# Shaping a helical minibinder against CTP synthase

This site on CTP synthase (glutamine hydrolyzing) poses a problem of mixed chemistry: exposed tyrosines and aliphatic side chains lie among charged residues and loops with open backbone groups. A binder has to cover the nonpolar surface while compensating polar groups for the water they lose. Every structure and binding verdict here was computed, and none was measured in an experiment.

Target sequence: MKPKKQRKYIFVTGGVMSGVGKGIASSSIGAILKARGFVVTALKIDPYINVDAGTMNPTEHGEVFVLEDGDETDQDMGNYERFLDITLSRVNYMTTGRVYQEVIRRERNLEYKGKNVEVVPDIPFEVIRRIEIATEKANADITIVEIGGTIGEYQNMLFLEAARMMKGKKPDDVAFCMVSYLPVPSKVGEMKTKPTQYASRTLNSAGIQADVIIARASMALDQKRKDKIAMFCNIRPECVISAPDVESIYDVPVNFEKDHLSTILCNILKIEMKNRPLHLSACLLYTSPSPRDS

Starting 89-residue binder: SNKEKFKKLAKKFNKKLQKVIKKLMSSDSDDEDEEDEFYDKAYKIEENFIKVVMSVLKSDSDDDDAYKKGVKMLKKLIKQLDKLEKKIS

Folding the sequences together gives this model.
């Protein structure tokens, strides 16, 4: 029997602010890695406000509440399908409620062998198990995991703990991408990096060091800003990816490749890409049928 | 229960922290040193919040005493956020 396929994981997190574009960033990372020849799948972890961590009594009727933009959540799954040209299912969408419900089911079925079930580590362990199920179903080389919500939130700390545990066990198999927004106040007219530094420190408090920072802003970052973020966030300047606001979301993966993101991620994950970079806009825009003439 | 109080206060803390950070991000102040001090204060408060939450989450799930101590600490941290928000204004 042949050895099992090496599995790689990219976690996409935000800062303390919602609405920074984690979904588009996740979809775009997937697209550029697919263009490099990898089998890529994605899943989103979506926290629910109404699920009690300690009581584990989720209701089917109260499970659908928006912890973040509900339209963004639906749009994220659709964007994953479009950008990756794949069909996603229930295994690609994880909620706090589904995680706790499964832990309760397993406890009631004595699958913990009479051991007390604790929030830490048993909830993080179930999160990891569900990520691995999605990976195996797609036979993925690389799994993109979008952590919904904001860092520092009660529920998100358990999802970050799962990611931290995965990194600790297999450091070369896990990469962290943090998405942050850099404001340009009208009176000052300069791009401010302090919110990104704050988000990075918050992520460090959860035991996570970002490998890549995706810097969202109204305009592209210059080298001075990349160097400043790199210094204070303890990453290499080339791992600061300029992500200016765009008219079309299909330009985001093109912009990522201007900063060589697919190469950077492959180096972090210690994998070799199979395809040279193509003009990504052409590949993404032309999902054409087989050519008539070879 | 103290568990329910803790969860409610943790949500309240996160909402207030988002409000504080939004104020800082939208500020047109050109006093960079003062702005840095506000961010550092917000981070210190949040760091302590994270320590409190993780301490409670790692305790026995039925340890009411852990939740009671957590509730007391979260109330203090929320007051610190309120003070910080006023200084930014």
């Amino acid at each position: 029997m042949k050895p099992k396929k090496q599995r790689k994981y990219i976690f996409v997190t935000g800062g303390v602010m919602s609405g920074v574009g984690k979904g588009i960033a996740s979809s775009s990372i997937g697209a550029i890695l697919k263009a490099r020849g990898f089998v890529v799948t994605a899943l989103k972890i979506d926290p629910y406000i109404n699920v009690d961590a300690g009581t584990m009594n989720p209701t089917e009727h109260g499970e659908v509440f928006v912890l973040e933009d509900g339209d963004e959540t639906d749009q994220d799954m659709g964007n994953y399908e479009r950008f990756l040209d794949i069909t996603l299912s229930r295994v690609n969408y994880m909620t706090t409620g589904r995680v706790y419900q499964e832990v309760i089911r397993r406890e009631r079925n004595l699958e913990y062998k009479g051991k007390n079930v604790e929030v830490v580590p048993d909830i993080p362990f179930e999160v990891i198990r569900r990520i691995e199920i999605a990976t195996e179903k797609a036979n993925a080389d690389i799994t993109i995991v979008e952590i919904g919500g904001t860092i520092g939130e009660y529920q998100n700390m358990l999802f970050l703990e799962a990611a931290r545990m995965m990194k600790g066990k297999k450091p070369d198999d896990v990469a962290f991408c943090m998405v942050s927004y850099l404001p340009v106040p009208s009176k000052v007219g300069e791009m401010k990096t302090k919110p990104t530094q704050y988000a990075s420190r918050t992520l460090n408090s959860a035991g996570i060091q970002a490998d890549v920072i995706i810097a969202r802003a109204s305009m592209a970052l210059d080298q001075k800003r990349k160097d400043k973020i790199a210094m204070f966030c303890n990453i290499r300047p080339e791992c600061v990816i300029s992500a200016p606001d765009v008219e079309s979301i299909y330009d985001v993966p093109v912009n990522f490749e201007k900063d060589h993101l697919s190469t950077i991620l492959c180096n972090i994950l210690k994998i070799e890409m199979k395809n040279r970079p193509l003009h990504l806009s052409a590949c993404l825009l032309y999902t054409s049928p087989s050519p008539r003439d070879s | 229960s103290n568990k329910e109080k803790f969860k409610k206060l943790a949500k309240k803390f996160n909402k207030k922290l988002q409000k504080v950070i939004k104020k800082l991000m939208s500020s047109d102040s050109d006093d960079e040193d003062e702005e840095d001090e506000f961010y550092d204060k917000a981070y210190k408060i949040e760091e302590n919040f994270i320590k409190v939450v993780m301490s409670v989450l790692k305790s026995d799930s039925d340890d009411d005493d852990a939740y009671k101590k957590g509730v007391k600490m979260l109330k203090k941290l929320i007051k610190q956020l309120d003070k910080l928000e006023k200084k930014i204004s």

The binder engaged through its first two helices and adjoining loops. A script chose the mutations, making each candidate from the incumbent, the best design so far.

## 1. K7→R and D40→N

K7→R in helix 1, with D40→N in helix 2, was predicted to be neutral. Arginine stayed against target Y154 but gave up the salt bridge to target D52, touching neighboring V51 instead. Asparagine replaced the salt bridge to target R201 with a hydrogen bond. Neither ion pair seemed essential, and the starting design remained the incumbent.

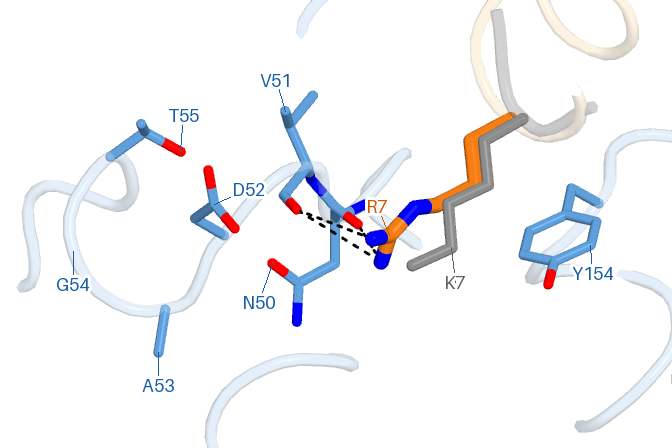
K7→R near target V51, D52 and Y154, with the old side chain gray, the new one orange and target residues blue. Throughout, dashed lines are the polar contacts of just the one model drawn; the description keeps to bonds found in a majority of the models.

## 2. K11→L and L57→F

Computed binding went up with K11→L and L57→F. In helix 1, position 11 moved from target I49 to target Q155. In helix 2, phenylalanine kept leucine's contacts with target V119, Y154 and L158 and added V120, while its backbone hydrogen-bonded to those of both valines. The larger ring plausibly filled this hydrophobic patch better, although neither mutation was tested alone. Both were carried forward.

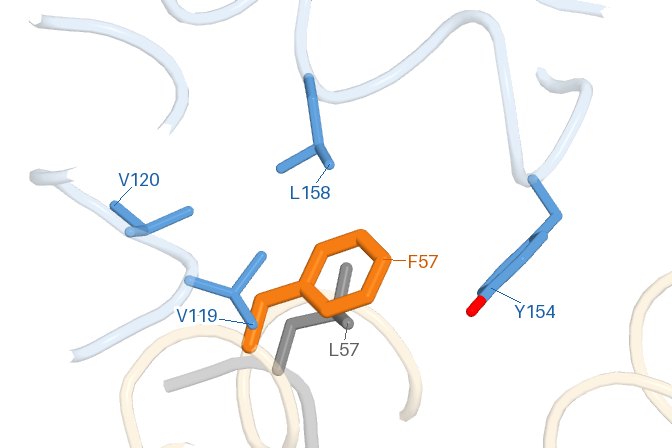
L57→F among target V119, V120, Y154 and L158.

## 3. D36→Q and D40→N

The helix 2 pair D36→Q and D40→N left computed binding about level. Salt bridges to target K194 and R201 became hydrogen bonds to the same residues, suggesting that this basic patch accepted uncharged polar partners about as readily as acids. The incumbent stayed.

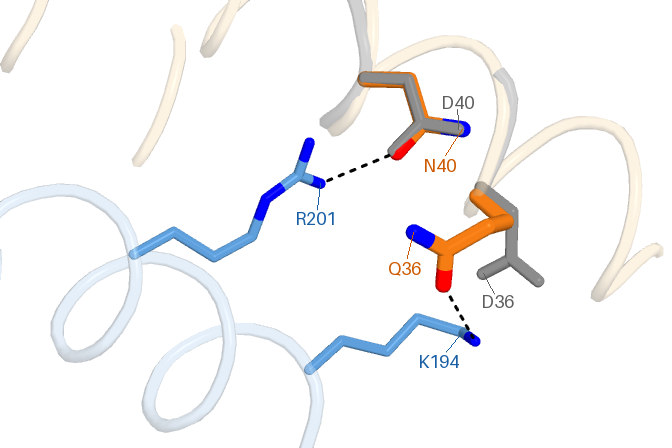
D36→Q and D40→N with target K194 and R201.

## 4. L17→V and E35→T

L17→V with E35→T was predicted to be neutral and was not kept. Either side chain at position 17 only grazed target Y198. Threonine lost glutamate's salt bridge to target K192, but binder E32 took up that lysine, so a nearby acid may have compensated.

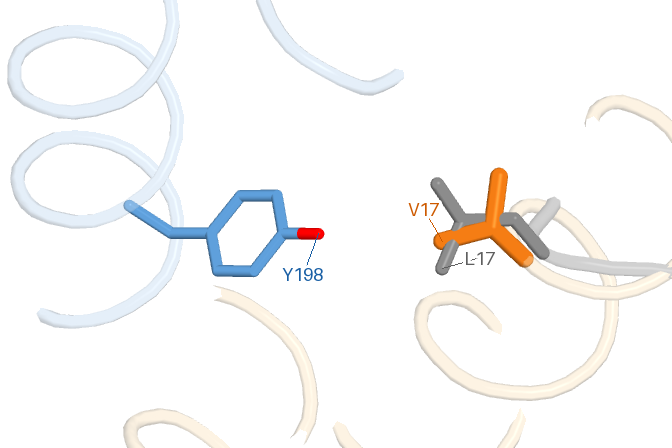
L17→V beside target Y198.

## 5. N14→R and K58→W

Together, N14→R and K58→W were predicted to impair binding. The helix 1 asparagine had hydrogen-bonded to the target backbone at G152 and Y154; arginine bonded to that of I151 instead. Tryptophan lay against target V120, as lysine had. Binder L11 also lost target Q155. A long side chain may have fitted poorly at position 14, but the tryptophan could share responsibility. Both were dropped.

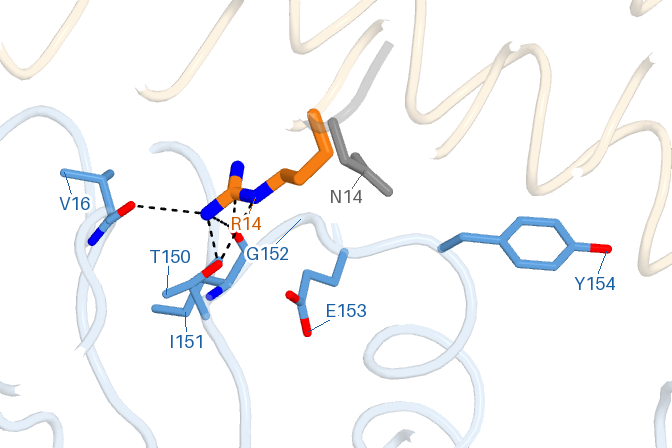
N14→R with target V16 and the stretch from T150 to Y154.

## 6. D28→E and D60→S

The loop mutations D28→E and D60→S brought no clear predicted change. Glutamate retained contact with target K187, added P185, and hydrogen-bonded to the target backbone from S186 to V188. Serine removed a negative charge near target E118 but sacrificed a hydrogen bond to target N116. These changes may have offset each other, and the incumbent stood.

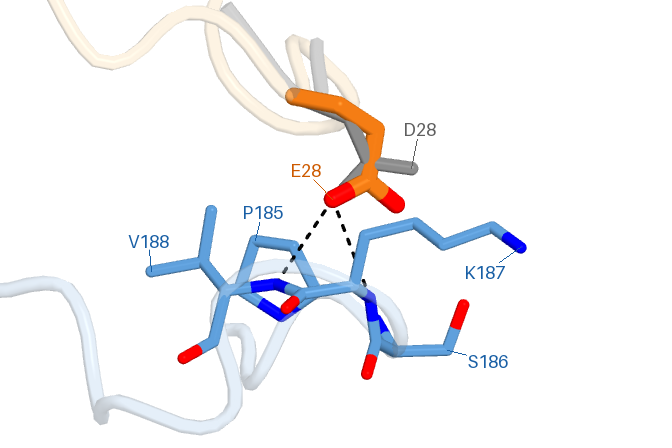
D28→E alongside target P185, S186, K187 and V188.

## 7. M25→A and Y43→F

M25→A with Y43→F was computed to be neutral and was set aside. Methionine had nestled against target V16, M17, P183 and P195, a patch alanine hardly reached. Phenylalanine preserved packing against target Y198 and R201 but lost hydrogen bonds to target S205 and the R201 backbone. The contacts do not explain why these losses were tolerated.

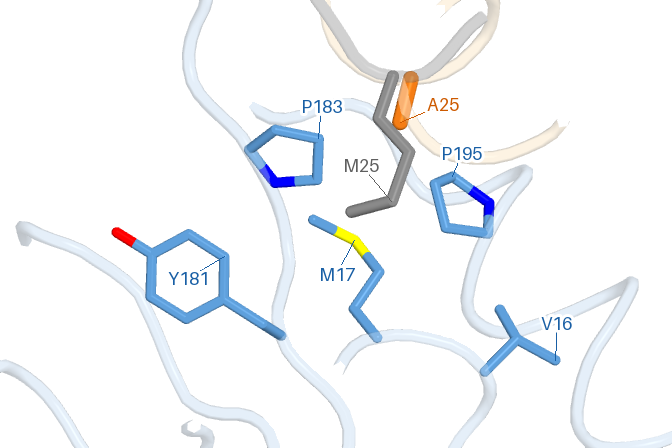
M25→A amid target V16, M17, Y181, P183 and P195.

## 8. M25→I and S27→P

Computed binding held roughly steady with M25→I and S27→P. Isoleucine kept target M17, P183 and P195 but not V16. In the following loop, proline, which has no backbone NH, lost serine's main-chain hydrogen bond to target K192. Position 25 again looked tolerant, and neither mutation was retained.

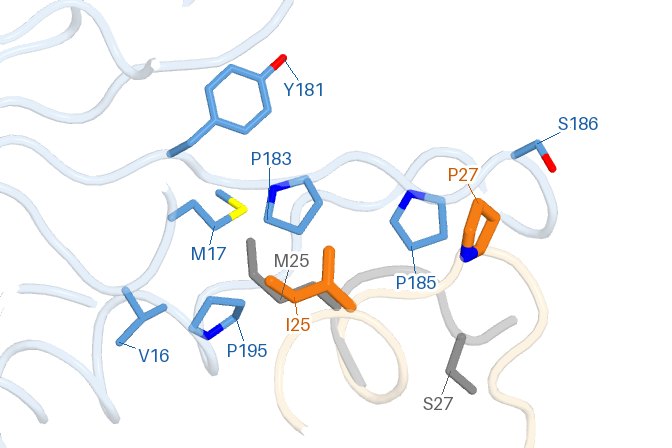
M25→I and S27→P near target M17, P183, P185 and P195.

## 9. F57→W and D60→S

The candidate carrying F57→W and D60→S was predicted to be neutral. Tryptophan kept phenylalanine's packing partners and added target M157, but lost the backbone hydrogen bond to target V119. Serine again gave up target N116. The patch apparently had room for a larger ring without rewarding it, and the incumbent was unchanged.

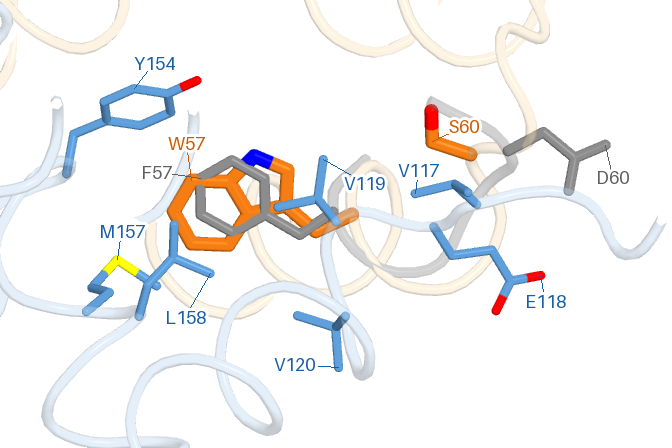
F57→W and D60→S with target E118, V119, V120, Y154, M157 and L158.

## 10. N14→D and E46→V

N14→D and E46→V produced a predicted gain. Aspartate hydrogen-bonded to the target backbone at Y154 and Q155, where asparagine had used G152 and Y154, and also packed against Y154. Backbone NH groups at the start of a helix suit a carboxylate, which may have outweighed repulsion from target E153.

In helix 2, valine kept contact with target T202 but gave up glutamate's hydrogen bonds to it and to target Y198. Removing a partly buried charge could have lowered the cost of shedding water. The contributions could not be separated, and both mutations entered the incumbent.

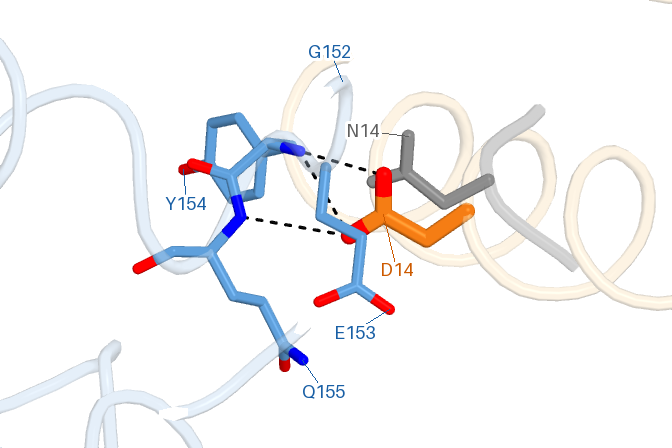
N14→D beside target G152, E153, Y154 and Q155.

## 11. Q18→E and V46→P

Q18→E with V46→P was predicted to be strongly deleterious and was discarded. The helix 1 glutamine had hydrogen-bonded to target T150 and E153; glutamate turned to target S18, perhaps repelled by E153. Binder D14 lost its hold on target Y154. Proline still touched target T202, but it interrupts helical hydrogen bonding and may have distorted helix 2.

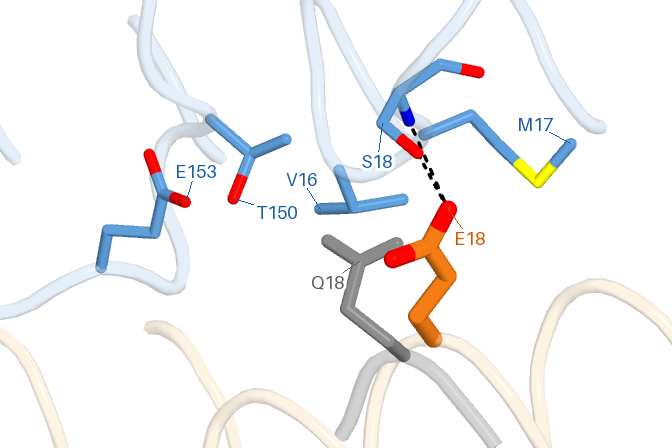
Q18→E among target V16, M17, S18, T150 and E153.

## 12. L11→M and I21→F

Computed binding went down with L11→M and I21→F, both in helix 1. Leucine had rested on target Y154 and Q155, whereas methionine found no consistent partner. Phenylalanine kept target V16 but exchanged Y198 for M17. Binder D14 lost its hydrogen bonds to the target backbone, suggesting that one or both replacements unsettled the helix. The incumbent stayed.

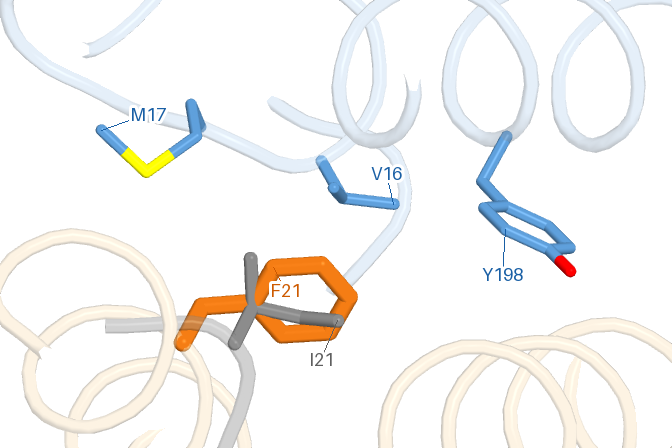
I21→F with target V16, M17 and Y198.

## 13. D28→S and F57→E

A large predicted loss followed D28→S and F57→E. Serine still touched target K187 but lacked aspartate's hydrogen bonds to that loop. Glutamate remained against target V119 and L158 while losing Y154, and burying a charge there was probably costly. Binder L11 also left target Y154 and Q155. Neither mutation was kept.

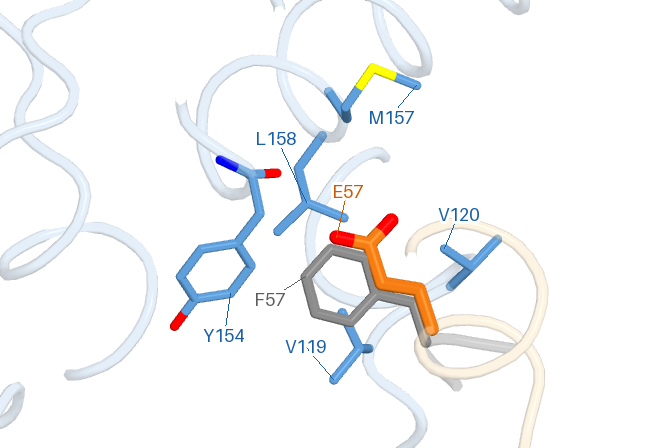
F57→E among target V119, V120, Y154, M157 and L158.

## 14. L17→A and F57→Y

L17→A with F57→Y was computed to be highly unfavorable and was rejected. Alanine lost only glancing contacts with target G152 and Y198. Tyrosine kept phenylalanine's packing partners, but hydrogen-bonded to the target backbone at Y154 rather than V120, and binder D14 disengaged from target Y154. The hydroxyl may have shifted the fit, or alanine may have loosened the binder's own packing; the local contacts hardly account for so large an effect.

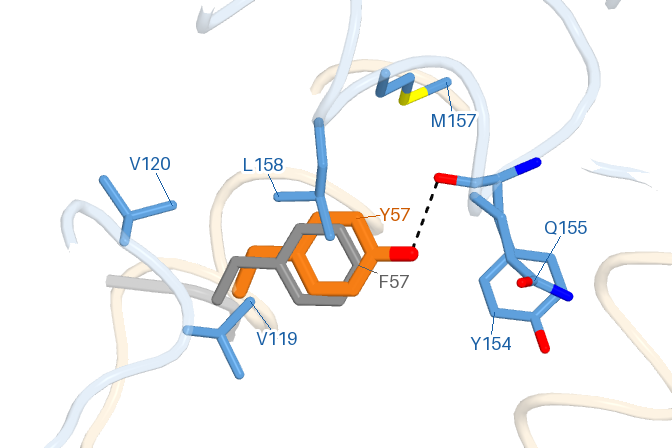
F57→Y near target V119, V120, Y154, Q155 and L158.

## 15. D36→W and V46→A

D36→W and V46→A were predicted to impair binding. Tryptophan lay against target K194 and Q197 without aspartate's salt bridge, while alanine only brushed target T202, which valine had packed against. Binder D14 again lost target Y154. Since candidate 3 had tolerated losing that salt bridge, excess bulk at 36 or too little at 46 seemed likelier causes. The incumbent stood.

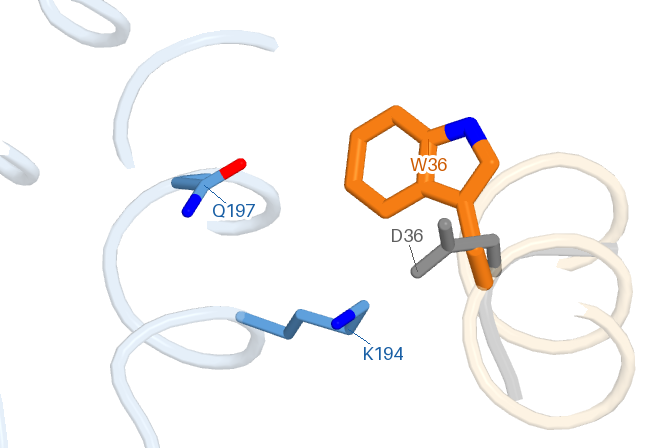
D36→W beside target K194 and Q197.

## What the target wants from a binder

The best design was candidate 10, carrying K11→L, N14→D, E46→V and L57→F. It was predicted to bind better than the start, with a confidently modelled interface.

Final sequence: SNKEKFKKLALKFDKKLQKVIKKLMSSDSDDEDEEDEFYDKAYKIVENFIKVVMSVFKSDSDDDDAYKKGVKMLKKLIKQLDKLEKKIS

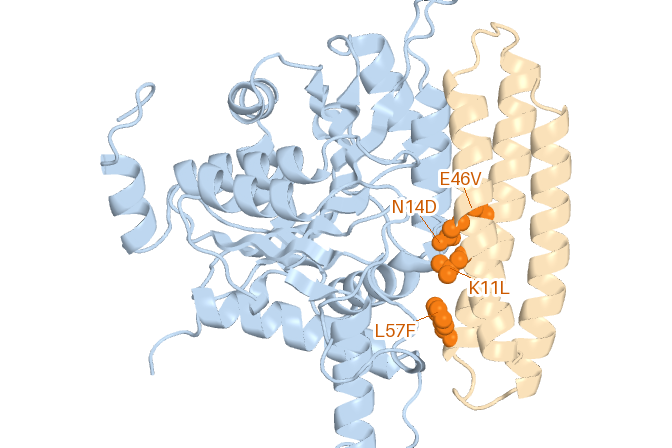
The final complex, with the target pale blue, the binder pale orange and side chains that differ from the start as orange spheres.

The predictions favored a close fit around target Y154. On the binder, that meant leucine at 11, a short hydrogen-bond acceptor such as aspartate at 14, and phenylalanine at 57, with tryptophan tolerated. Every unfavorable candidate lost the contact between binder position 11 and target Q155, though that may have been a symptom rather than a cause.

The favored design also placed binder Q18 by target E153 and a compact, nonpolar valine at 46 against target T202. Binder F49, I50, V53 and M54 covered target M157, and binder Y39 and Y43 flanked target Y198, although of these only Y43 was varied. Position 25 and the salt bridges were more forgiving.

Mutations always came in pairs, so the cautions are inferences. The predictions disfavored candidates with a charge or hydroxyl at binder position 57, arginine at 14, an acid at 18, proline or alanine at 46, or methionine at 11 combined with a bulky ring at 21.